Side-chain changes in a minibinder against CyaY

The target is the iron-sulfur cluster assembly protein CyaY: MNNTAFSKLAETTIVYIVDKIEEQDLEGIIDVDLQGDILNLDTENGIYVINTQSASKEIWLSSPVSGPHHFFYEQGKWKSRIGFELMVLLTEELGIRFDKYEIF

The starting design is an 87-residue minibinder: SEEERIEPAIEELDWFKLVADRLLDFLQKALDEEGNTHKGDLIVKTLENYIAYSKEELKDFDTDEVFKEYEEKLNKLKAKLEAKKNQ

In silico complex, binder last:
């Protein structure tokens, strides 16, 4: 996957995350701040920081619950090498449903 | 190659700095808001854990001065947070 394809895929993924939080967080418990390609989520559990790493073609997450994660894209999913899946992890930690996204 | 190992380490350190700077900003905001010491505690714990993780990930690289700087910044705000709890 080239850098342009990665950047579009990662941007689409980040926008999807923002859209699903804004759609479902009706009480405004999660404060969403997207500056460029850095997404901050201010939550009752702490601060999530999500960004893209073009050189490695990964999405990097700092979770206040589960710690740091590096996700690579494979077969329609963002996966870590130790068995986490980005959308499953965020669904479980935030209580927001991400498990039906299709980017491509 | 050595360049293949150095490049990912530079990216990991740069990412650490971005996350740590952001977390310190949020911690400062929590200190500025009355009664928000719980949010401050969560942020301190997150950054302490991330420093420990990043130090282990980068232990083979010359990064000690960077982590020392961020530990000092964190400790200053942590002390303010603890003082606020005792008011």
């Amino acid at each position: 996957m080239n850098n342009t394809a990665f950047s579009k895929l990662a941007e689409t993924t980040i926008v999807y995350i923002v859209d699903k939080i804004e759609e479902q967080d009706l009480e405004g418990i999660i404060d969403v701040d997207l500056q460029g390609d850095i997404l901050n989520l201010d939550t009752e559990n702490g601060i999530y920081v999500i960004n893209t790493q073009s050189a490695s073609k990964e999405i990097w997450l700092s979770s206040p619950v589960s710690g740091p994660h590096h996700f690579f894209y494979e077969q329609g999913k963002w996966k870590s090498r130790i068995g986490f899946e980005l959308m499953v992890l965020l669904t479980e930690e935030l209580g927001i449903r991400f498990d039906k996204y299709e980017i491509f | 190659s050595e360049e293949e190992r150095i490049e990912p380490a530079i990216e990991e350190l740069d990412w650490f700095k971005l996350v740590a700077d952001r977390l310190l900003d949020f911690l400062q905001k929590a200190l500025d808001e009355e009664g928000n010491t719980h949010k401050g505690d969560l942020i301190v714990k997150t950054l302490e854990n991330y420093i420990a993780y990043s130090k282990e990930e980068l232990k083979d690289f010359d990064t000690d001065e960077v982590f020392k700087e961020y530990e000092e910044k964190l400790n200053k705000l942590k002390a303010k947070l603890e003082a606020k709890k005792n008011q």

The site is a face of the target's β-sheet and its adjoining loops. Helix 1 of the binder lies across the strands, meeting target residues that include I47, V49, W60 and H70. Helix 2 reaches target D42 and I47 and the loops around G46 and P64, with binder Y50 and Y53 resting on target P68. All structures and effects described here are computational predictions, not measurements. Each round is compared with the working design, the best so far, which is initially the starting design.

In round 1, E12->L + L23->Y makes the design a poorer predicted binder of CyaY. In the working design, these helix 1 residues both engage the sheet: E12 lies against target W60 and hydrogen bonds to H70, and L23 touches target I47. The variant cannot be placed reliably on the target, so its contacts are unknown, and neither change can be singled out.

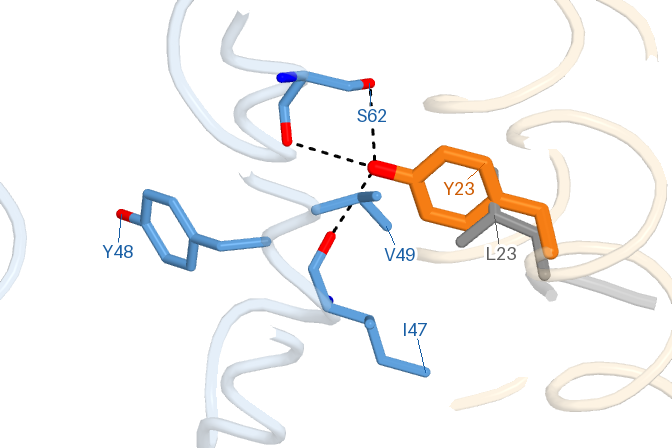
L23->Y, with the old side chain in gray, the new one in orange, and target I47, Y48, V49 and S62 in blue. Dashes in these pictures mark polar contacts in a single prediction; only those that persist from model to model count as bonds in the text.

Round 2 compares R22->E with the working design, and the variant is the better predicted binder. This helix 1 position trades a salt bridge with target D33 for a hydrogen bond to target N40, while binder W15 gains contact with target L61. The shorter side chain may let the helix settle more closely on the sheet. The change is carried forward.

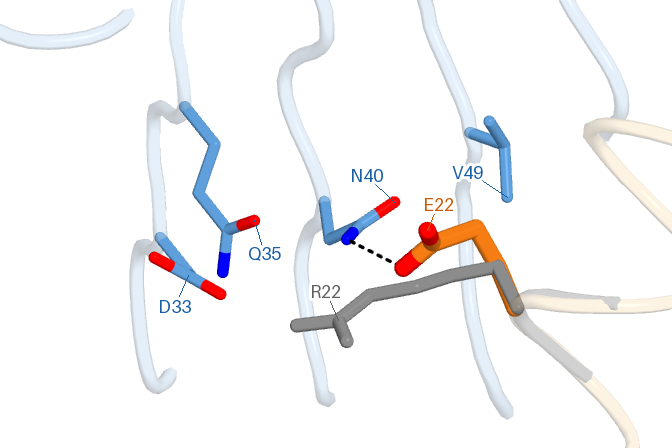
R22->E beside target D33, Q35, N40 and V49.

Once T46->L is made in round 3, the binder is expected to grip the target far more loosely. T46, on helix 2, sits against target P64, whereas the leucine variant has no dependable modelled placement. A larger side chain probably does not fit against this loop, and T46 stays.

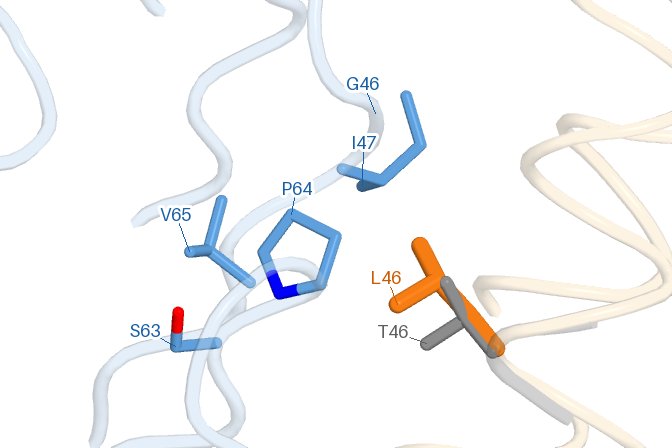
T46->L, with the variant overlaid on the earlier design's pose, near target G46, I47, S63, P64 and V65.

Swapped into the working design in round 4, E22->I greatly boosts predicted binding. The hydrogen bond to target N40 gives way to nonpolar contact with target V49. Isoleucine likely covers this hydrophobic part of the sheet better than either glutamate or arginine, without bringing a charge into it. I22 joins the working design.

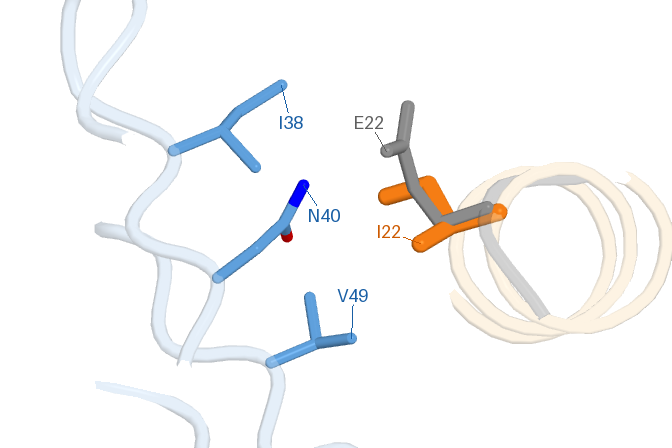
E22->I with target I38, N40 and V49.

With L23->M in round 5, the target is predicted to find the binder a looser partner. Both side chains lie against target I47, so the contacts do not explain the difference. Methionine's greater flexibility may make it more costly to hold in place.

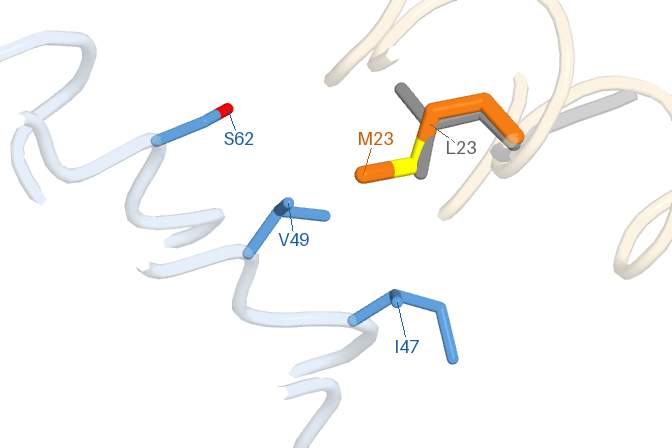
L23->M near target I47, V49 and S62.

The E12->L variant of round 6 shows reduced binding in the prediction. Binder E12 hydrogen bonds to target H70, whereas leucine only grazes W60 and H70, and binder W15 loses its contact with target L61. Leucine cannot accept a hydrogen bond, which suggests that the polar link is useful even beside an aromatic patch.

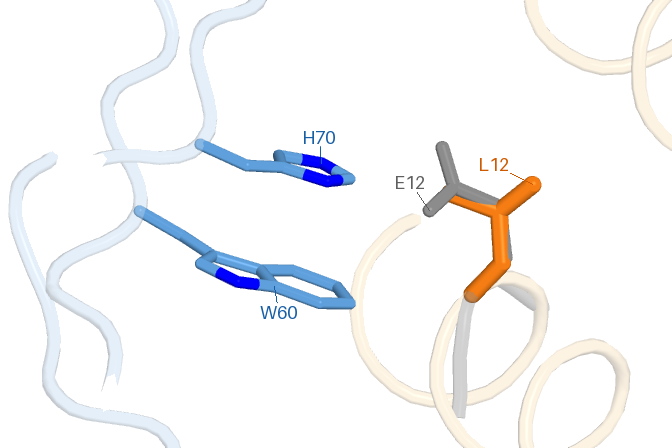
E12->L next to target W60 and H70.

Relative to the working design, L23->K in round 7 gives a poorer predicted binder. Leucine's packing against target I47 is replaced by a hydrogen bond to that residue's backbone, and binder W15 picks up target S62. These gains apparently do not repay the loss of nonpolar contact or the cost of placing a charge there. L23 is retained.

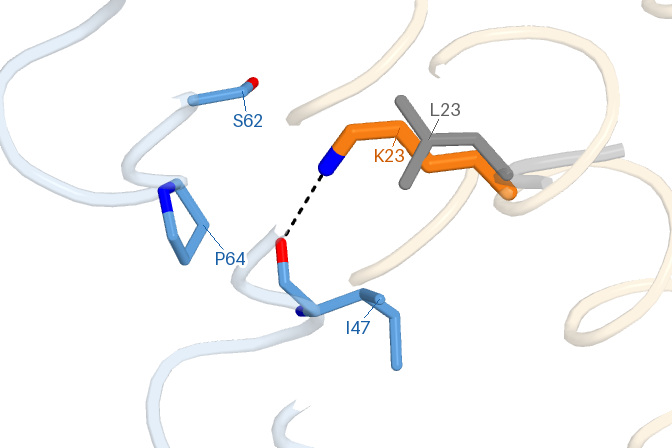
L23->K with target I47, S62 and P64.

Round 8 sets F26->L against the working design, and the prediction favors the working design by a wide margin. The F26 ring on helix 1 spans target N40, D42 and I47, while leucine reaches only I47. Binder I43 also comes away from target I47, so the ring may both cover the sheet and support the packing of helix 2.

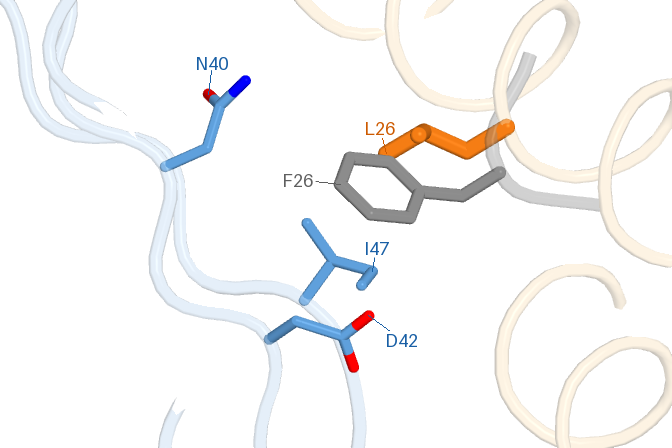
F26->L beside target N40, D42 and I47.

After P8->R + E11->L in round 9, the binder is expected to hold the target more tightly. On helix 1, P8 has no persistent target contact, but R8 forms a salt bridge with target E58. E11 only brushes target A55 and W60, whereas L11 settles against A55, and binder E12 regains its packing on target W60. Either new side chain could be responsible, and both are carried forward.

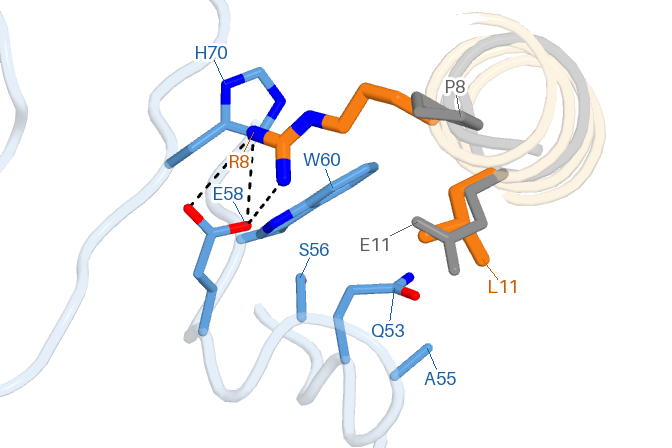
P8->R + E11->L among target Q53, A55, S56, E58, W60 and H70.

In round 10, R8->Y leaves predicted binding essentially unaltered. Tyrosine gives up the salt bridge but lies against target S56, W60 and H70 and hydrogen bonds to E58 and H70. Binder E12 also gains packing on target H70, and binder K39 a hydrogen bond to the backbone of target T43. The broader contact may simply offset the lost charge pair. The working design keeps R8.

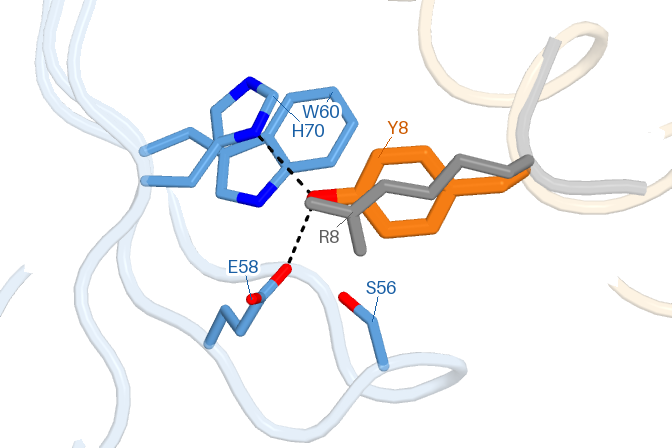
R8->Y with target S56, E58, W60 and H70.

When L18->S is introduced in round 11, the target is expected to find the binder much the same partner. Serine loses the contact that L18, on helix 1, makes with target I38, and binder W15 no longer reaches target L61. These contacts appear to contribute little here. L18 remains.

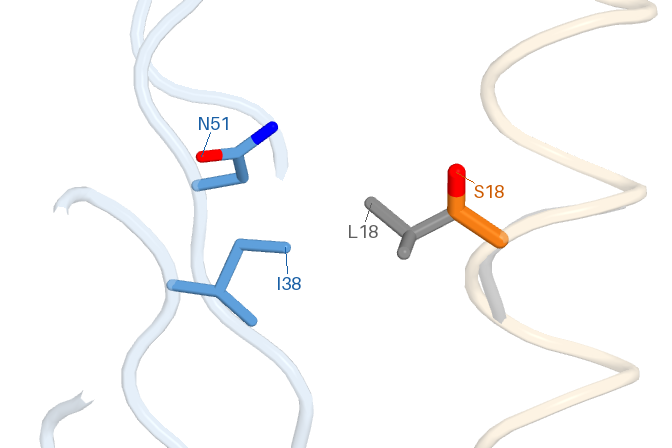
L18->S near target I38 and N51.

The A20->G variant of round 12 shows about the same computed binding. Neither residue at this helix 1 position makes lasting contact with the target, which fits the neutral result. Binder K39 gains a hydrogen bond to the backbone of target T43 without evident benefit, and A20 is kept.

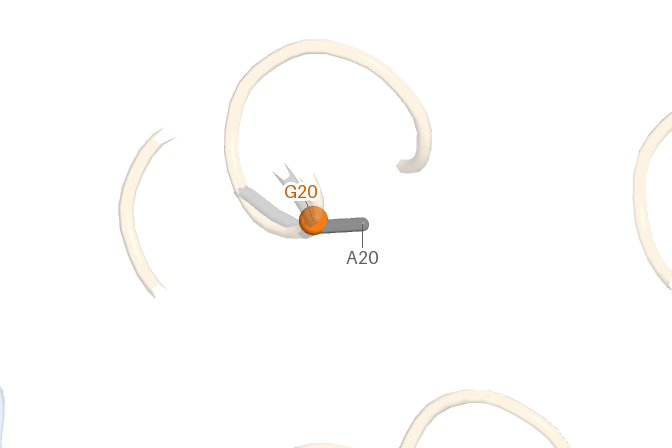
A20->G, with no target residue close enough to be drawn.

In round 13, K39->I + I43->V makes the design a far poorer predicted binder. On helix 2, position 39 loses its salt bridge with target D42, and the shorter V43 hardly reaches target I47, on which I43 rests. Binder F26 also loses contact with target N40. Charge pairing and nonpolar packing weaken together, so their shares cannot be separated.

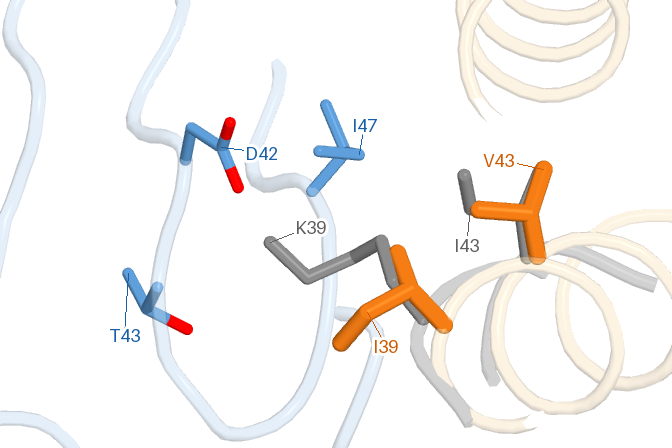
K39->I + I43->V beside target D42, T43 and I47.

Round 14 tests E12->L + L42->K, and of the two designs, the working design is predicted to bind far better. L12 still touches target W60 but cannot hydrogen bond to H70. On helix 2, K42 exchanges leucine's contact with target G46 for a hydrogen bond to the backbone of target E44. Binder F26, I43 and Y50 lose contact with target N40, I47 and P68, respectively, while binder Y53 meets target G67 and binder E57 hydrogen bonds to target H70. This pattern suggests that the pair of changes shifts the binder on the sheet.

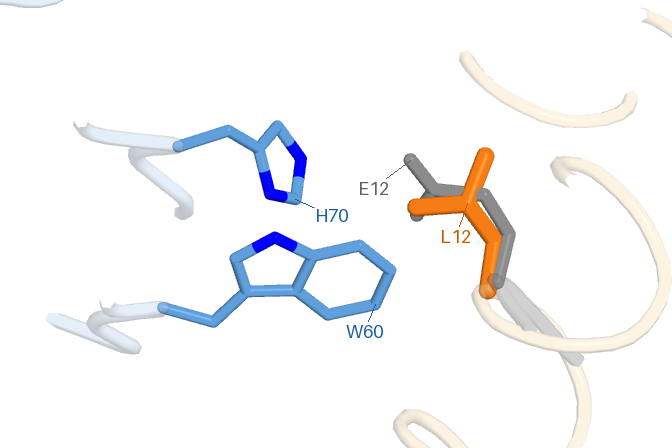
The E12->L change of round 14 with target W60 and H70.

Once F26->T is made in round 15, the binder's modelled grip on the target loosens. Threonine keeps the contact with target I47 but leaves N40 and D42. Leucine loses the same contacts, supporting the inference that this position benefits from the reach of a broad ring.

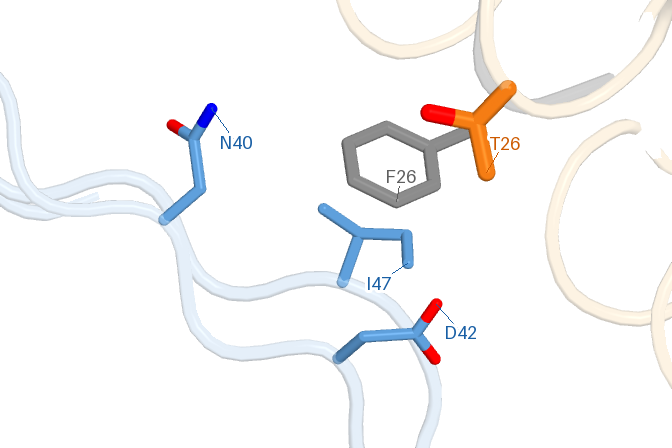
F26->T near target N40, D42 and I47.

Placed in the working design in round 16, E12->L + I22->T impairs predicted binding. Position 12 again keeps target W60 and loses the hydrogen bond to H70. T22 still touches target V49, though it offers less nonpolar surface than isoleucine. Because E12->L is unfavorable alone in round 6, the effect of threonine remains uncertain.

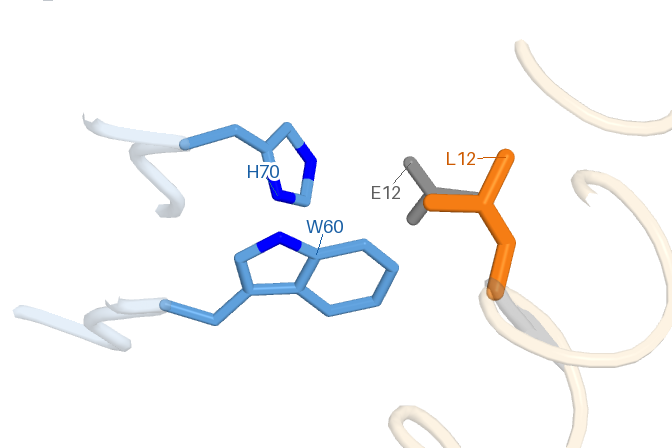
The E12->L change of round 16 beside target W60 and H70.

With I43->R + T46->S in round 17, the target is predicted to find the binder a much looser partner. R43 forms a salt bridge with target D42 in place of packing on I47, and S46 scarcely meets target P64. Binder K39 loses its own bridge to D42, and binder W15 and L42 lose target L61 and G46, respectively. Arginine may merely displace lysine while hydrophobic contact is lost, although neither change is tested alone.

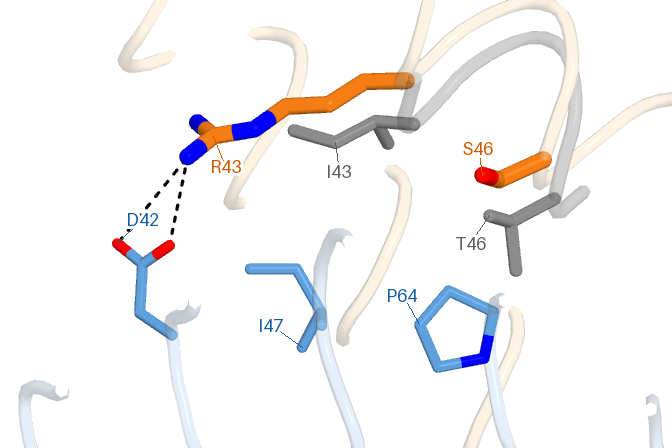
I43->R + T46->S with target D42, I47 and P64.

The E12->D + K39->I variant of round 18 shows greatly reduced predicted binding. Aspartate keeps the charge but is shorter, and it only skims target W60 and H70, without glutamate's hydrogen bond. I39 loses the salt bridge and makes only marginal contact with target D42, T43 and G46. Losing polar links on both helices plausibly accounts for the large effect.

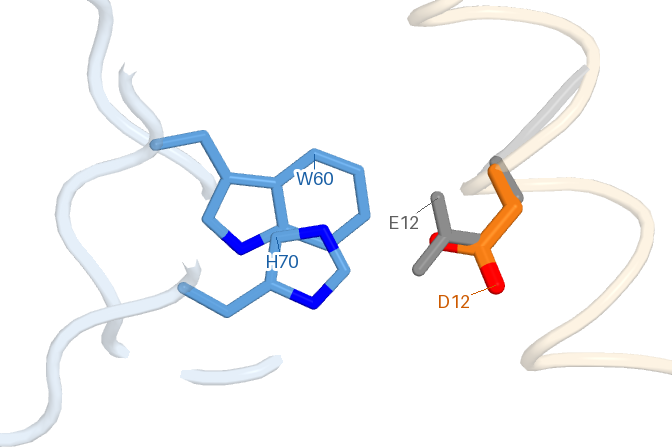
The E12->D change next to target W60 and H70.

The best design overall is the working design from round 9, which differs from the start by P8->R + E11->L + R22->I. Its interface is modelled with confidence, and it is predicted to bind far better than the starting design.

Its sequence is: SEEERIERAILELDWFKLVADILLDFLQKALDEEGNTHKGDLIVKTLENYIAYSKEELKDFDTDEVFKEYEEKLNKLKAKLEAKKNQ

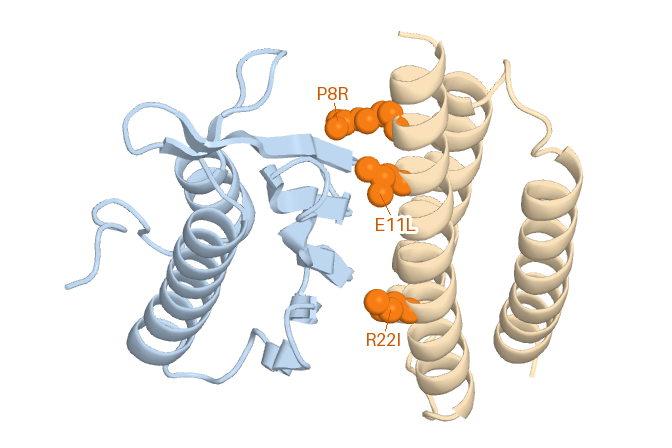
The final complex, with the target in pale blue, the binder in pale orange, and the side chains that differ from the start as orange spheres.

Against CyaY, the predictions favor a binder that covers the hydrophobic center of the sheet with well-fitted nonpolar side chains. On helix 1, this means isoleucine at 22 over target V49, leucine at 23 on target I47, and phenylalanine at 26 across target N40, D42 and I47. On helix 2, the compact T46 suits target P64, while support for binder L42 and I43 comes only from paired changes. Binder W15, V19, Y50 and Y53 also line the interface but are never varied.

Around this center, the predictions favor polar side chains long enough to reach their partners: binder E12 for target H70 and, judging from paired changes, binder K39 for target D42. Arginine at binder position 8 with leucine at 11 extends the interface to target E58 and A55, and tyrosine serves about as well at 8. Positions 18 and 20 tolerate the smaller residues tried. The changes to avoid in the binder are a charge at 22, lysine or methionine at 23, a smaller side chain at 26, and leucine at 12 or 46. A new hydrogen bond or salt bridge is not predicted to make up for lost packing at the center of this site.